# Designing a minibinder against an Enterobacteriaceae transcriptional regulatory protein

The target is a transcriptional regulatory protein from Enterobacteriaceae.

Target sequence: MFNVLVVDDDAMVAGLNQLFISRVADFHCCGIASTIGEAEQMLSQLPQIDLVLLDVYMQHENGLSLLPVLRASGRHIDTIMITSAADASTVQTAMRYGVVDYLIKPFQFPRFEEALLTWRKRHMLRQAKSSYVQSEVDDLLRSSLPRQEGNRRLPKGLTPQTLRLVCRWIDTHQARDFSTNELAAALLISRVSCRKYLIWLEQTGILYTTNHYGMTGRPEYRYQLIGEHVALLRQYSQ

Starting minibinder: MESTIKEAADMLQDLFYFYYSGKPSKEEMKRKYEEAMEKMKELEDSSGLSEKEKKLLEELYEFLKKMYEYAMKRYEKRQ

All structures and binding effects here are computed rather than measured, and could be wrong.

## Binder helices 1 and 3

With Q to L at binder position 13, predicted recognition of the target is about equal to that of the starting design. Neither version settles into a reliable pose, so contacts cannot be compared. Q13 stays.

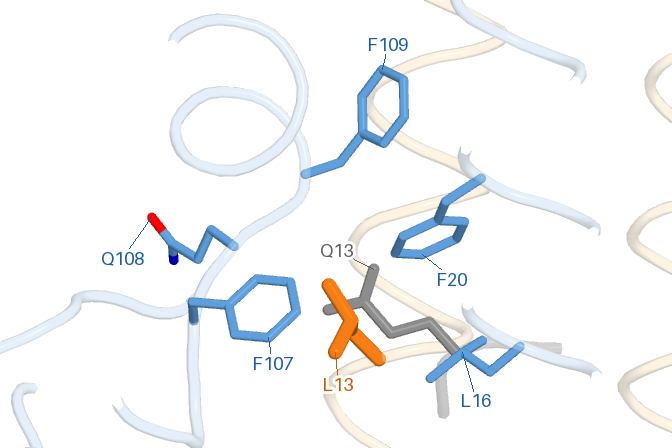
Q to L at position 13 near target L16, F20 and F107 to F109, with the old side chain gray, the new one orange and target residues blue. Each close-up shows one of several predicted models, with close polar atoms joined by dashes; the description keeps to bonds found in a majority of the models.

The next candidate, F to T at position 16 with F to H at 63, weakens predicted binding. Two hydrophobic rings give way to more polar groups, but the pose remains too uncertain to supply an explanation.

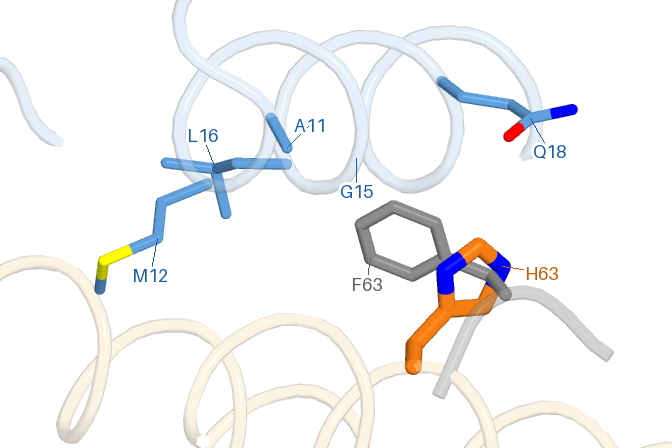
F to H at position 63, with target M12, G15 and L16.

With Q to Y at position 13, Y to D at 19 and A to E at 71, the binder is expected to bind more loosely. This adds two negative charges, though there is still no dependable interface to judge them against.

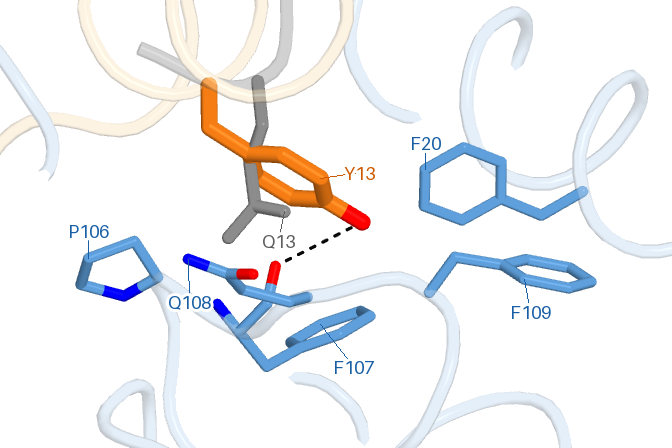
Q to Y at position 13 near target F20 and P106 to F109, with the old binder overlaid on the new pose.

The computed effect of F to W at position 16, Y to F at 19, L to I at 60 and F to K at 63 is a reduction in binding. The placement is again unresolved, and no single mutation can be blamed.

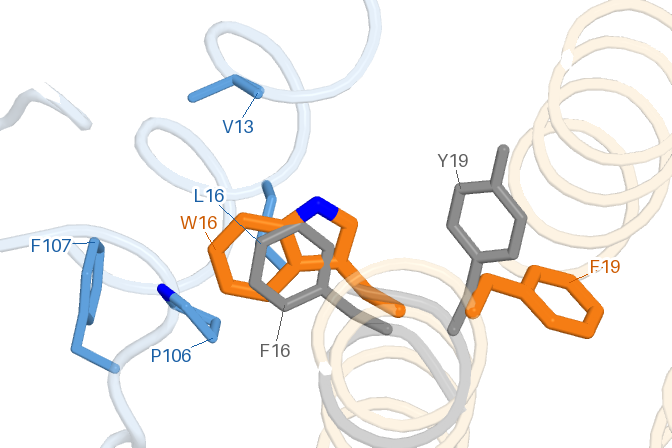
F to W at position 16 and Y to F at 19 near target V13, L16, P106 and F107, with the old binder overlaid on the new pose.

For A to L at position 9, predicted affinity is higher, and this becomes the best design so far. The binder now has a defined pose, yet its L9 makes no lasting target contact. The larger side chain may help indirectly, perhaps by steadying helix 1.

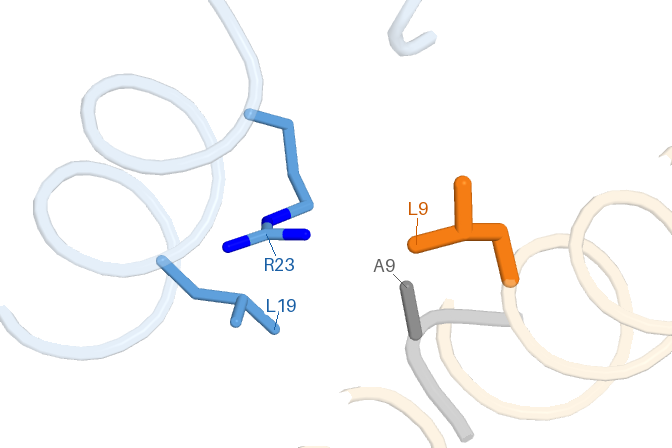
A to L at position 9, with target L19 and R23.

## The target helix around M12 and L19

In the candidate with F to R at position 63, predicted recognition is far poorer than in the best design so far. Binder F63, on helix 3, lies against target G15, L16 and L19; with arginine, the pose is no longer reliable. Glycine leaves room for a flat ring beside the leucines, and a charged group probably suits that greasy surface badly.

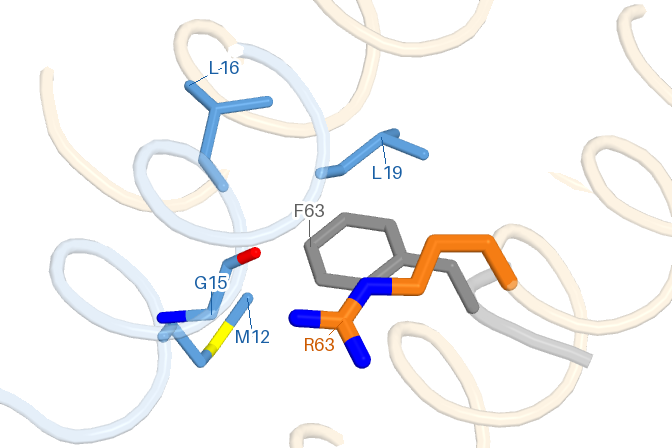
F to R at position 63, with target M12, G15, L16 and L19.

Combining Y to L at position 20, L to I at 56, F to W at 63 and Y to H at 70 greatly weakens predicted binding. All four original residues touch the target: Y20 at V13, L56 at R23, F63 at the leucine patch, and Y70 at A11 and M12, with a hydrogen bond to target D10. The defined pose disappears, and the loss cannot be divided among them.

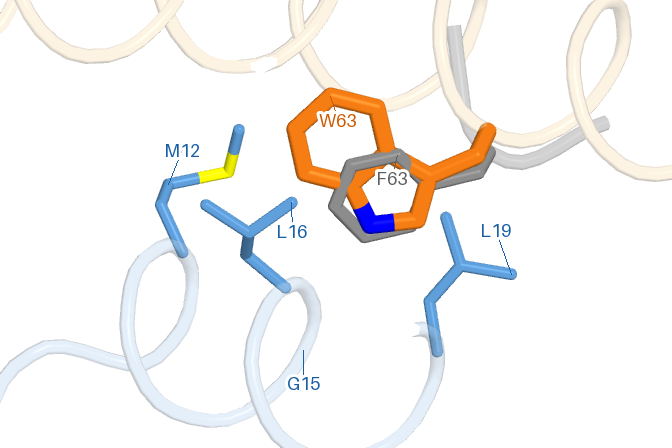
F to W at position 63, with target M12, G15, L16 and L19.

Once Y becomes K at position 19, the binder is expected to bind far more loosely. Binder Y19 rests on target M12, and the lysine version has no clear placement. Methionine packs well against aromatic rings, and a flexible, charged chain is likely a poor substitute.

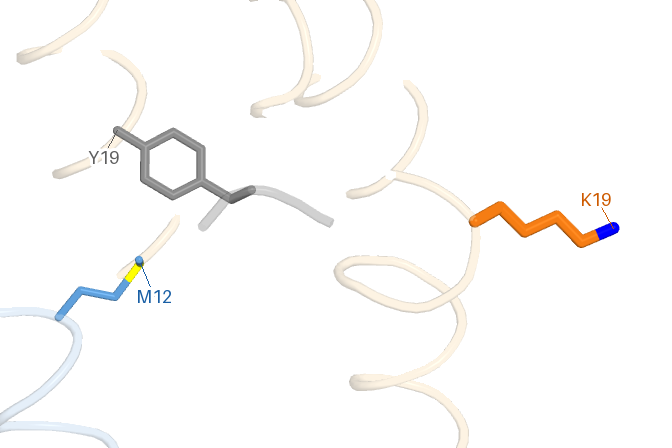
Y to K at position 19 beside target M12, with the variant overlaid on the earlier pose.

## Around target F20, R23 and F109

The effect of L to M at position 9 with D to N at 10 is a predicted improvement, and both are kept. Binder M9 reaches target F20 and F109, where leucine had no stable contact; its unbranched chain plausibly fits better between the rings. Binder position 10 has no lasting contact before or after, though removing its charge could also matter.

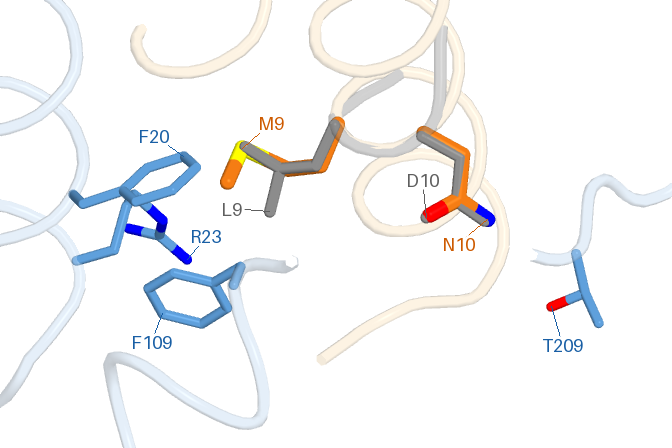
L to M at position 9 and D to N at 10, with target F20, R23 and F109, and the old binder overlaid on the new pose.

For I to E at position 5 with L to A at 56, modelled affinity is higher, and both carry forward. Binder I5 only grazes target R23, whereas E5 forms a salt bridge with it. Binder position 56 trades packing against that arginine for a backbone hydrogen bond, and binder E59 adds another salt bridge. Binder Q13 gains a hydrogen bond to target Q108, while M9 leaves target F109. The smaller alanine may give the arginine room to meet both acids.

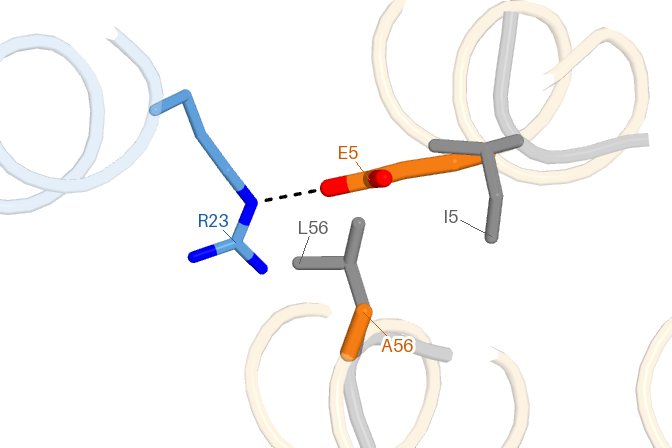
L to A at position 56 and I to E at 5, with target R23.

## Across the target helix and the K105 to Q108 loop

With K to Y at position 6 and Y to E at 20, predicted recognition is poorer than in the best design so far. Binder K6 only brushes target E202, while Y6 lies against target F109, P110 and E113 and hydrogen-bonds to the last. However, binder Y20 gives up a hydrogen bond to target D10 and packing on D10, M12 and V13, and E20 brings a like charge near that aspartate. The pose shifts, and repulsion without a compensating partner may outweigh the gains.

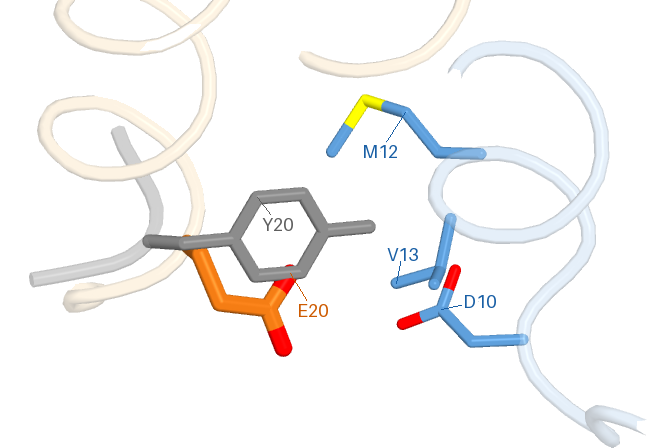
Y to E at position 20, with target D10, M12 and V13.

Pairing L to V at position 12 with F to W at 63 weakens predicted binding. Binder L12 sits against target L19, but the shorter valine hardly reaches target L16 or L19. Binder W63 keeps target G15 and L19 but loses M12 and L16, suggesting that a larger ring need not fit better.

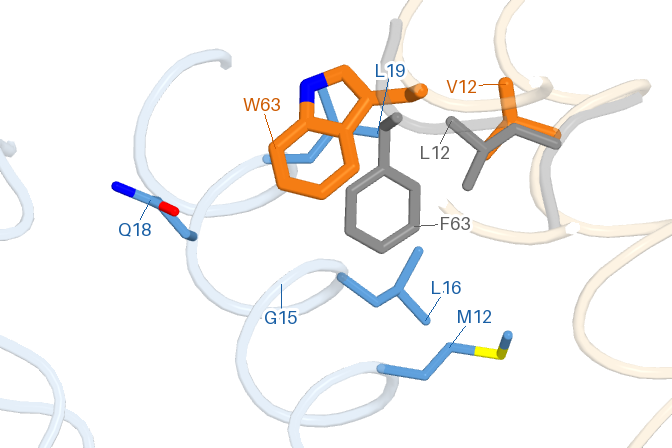
F to W at position 63 and L to V at 12, with target M12, G15, L16 and L19.

With M to A at position 1, Y to Q at 17, K to R at 66 and Y to A at 70, the binder is expected to bind far more loosely. The alanines give up packing on target R23 and F109 (from M1) and M12 (from Y70), and R66 loses lysine's marginal contact with M12. Binder Q17 keeps target P106 and hydrogen-bonds to Q108, but loses tyrosine's packing and backbone hydrogen bond at F107. The combined loss of hydrophobic contact is a likely cause.

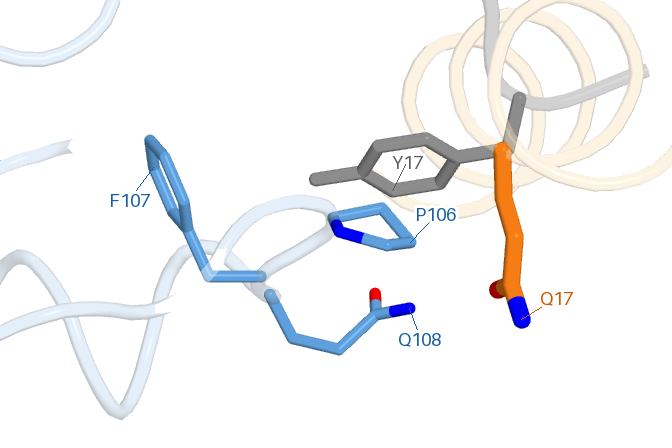
Y to Q at position 17, with target P106, F107 and Q108.

The computed effect of Y to N at position 17, Y to Q at 20, D to R at 45 and Y to T at 70 is reduced binding. Binder N17 retains target P106 but not F107, and Q20 only skims target D10 and V13. Binder T70 still meets target M12, and position 45, on helix 2, stays off the interface. Small polar groups seem unable to cover what the rings did.

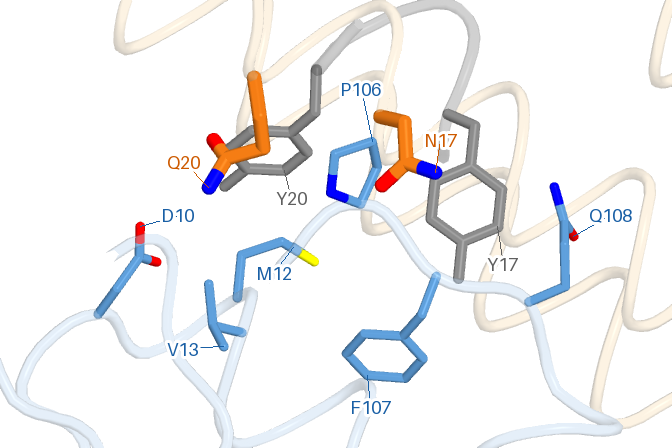
Y to N at position 17 and Y to Q at 20, with target D10, V13, P106 and F107.

For K to Y at position 6, Q to L at 13 and F to L at 16, predicted affinity is higher, and all three are kept. Binder Y6 again engages target F109, P110 and E113. Binder L13 exchanges glutamine's hydrogen bonds to target Q108 and the F109 backbone for wider packing across target L16, F20 and F107 to F109. Binder L16 preserves phenylalanine's contacts with target M12, V13 and L16. As the pose shifts, binder N10 hydrogen-bonds to target Q108, while Y17 and Y20 lose some packing. The leucine at 13 made little difference alone in the starting design, so any benefit probably depends on its neighbours.

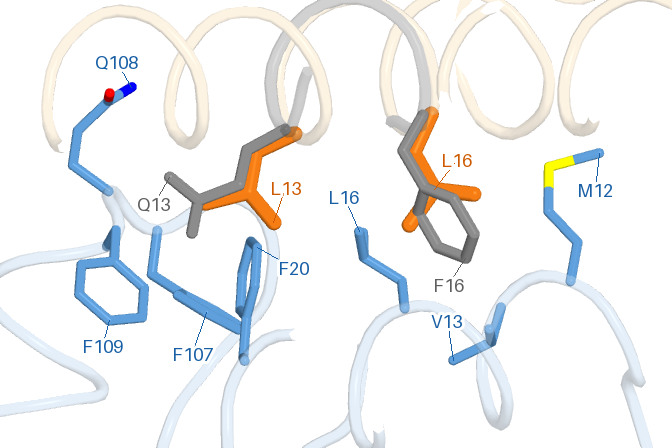
Q to L at position 13 and F to L at 16, with target V13, L16, F20, F107 and F109, and the old binder overlaid on the new pose.

In the candidate with Y to E at position 20, D to R at 45, S to T at 46 and A to M at 71, predicted recognition improves, and all four are adopted. Binder E20 loses tyrosine's contacts with target D10 and again sits near its negative charge, but now forms a salt bridge with target K105, which may offset the repulsion. Binder M71 reaches target M12, which alanine did not and which binder L16 now leaves. Binder Y17 regains packing on target F107, while positions 45 and 46 make no lasting contact. No mutation can be credited alone.

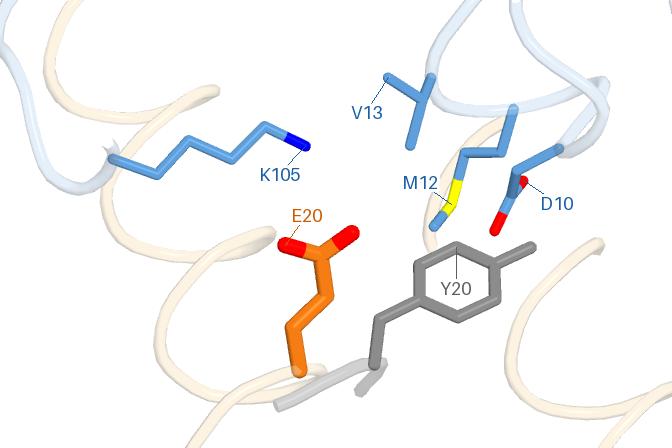
Y to E at position 20, with target D10, M12, V13 and K105.

## The whole interface

This last candidate is the best overall, with a confidently modelled interface and far better predicted binding than the start.

Final minibinder: MESTEYEAMNMLLDLLYFYESGKPSKEEMKRKYEEAMEKMKELERTSGLSEKEKKALEELYEFLKKMYEYMMKRYEKRQ

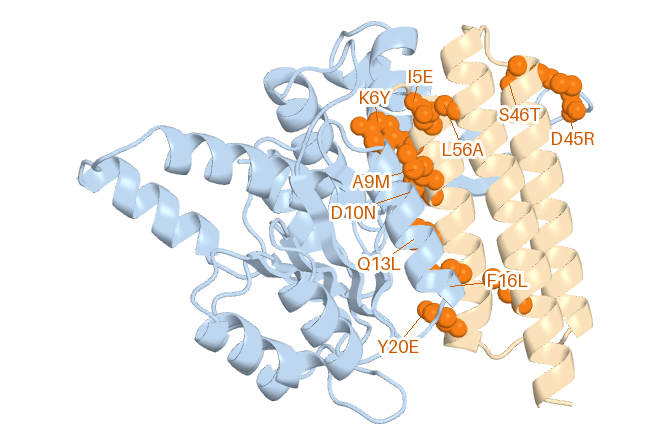
The final complex, with the target pale blue, the binder pale orange and side chains that differ from the start as orange spheres.

The predictions favor a hydrophobic centre presented by binder helices 1 and 3. Binder M9 and L13 cover target F20 and F109, while L12, L60 and F63 cover target L16 and L19. Binder Y19, M67, Y70 and M71 surround target M12. Tyrosines at binder positions 6 and 17 combine packing with hydrogen bonds, to target E113 and the F107 backbone respectively.

At the rim, they favor complementary polar groups: binder E5 and E59, with a small residue at 56, for target R23; N10 and D14 for target Q108; E20 for target K105; and R74 for target D10.

They disfavor lysine at binder position 19 and arginine at 63, and every candidate that replaces F63 fares worse. On the weaker evidence of combined mutations, they also argue against shortening L12, replacing Y17 or Y70, and placing an acid near target D10 without a positive partner.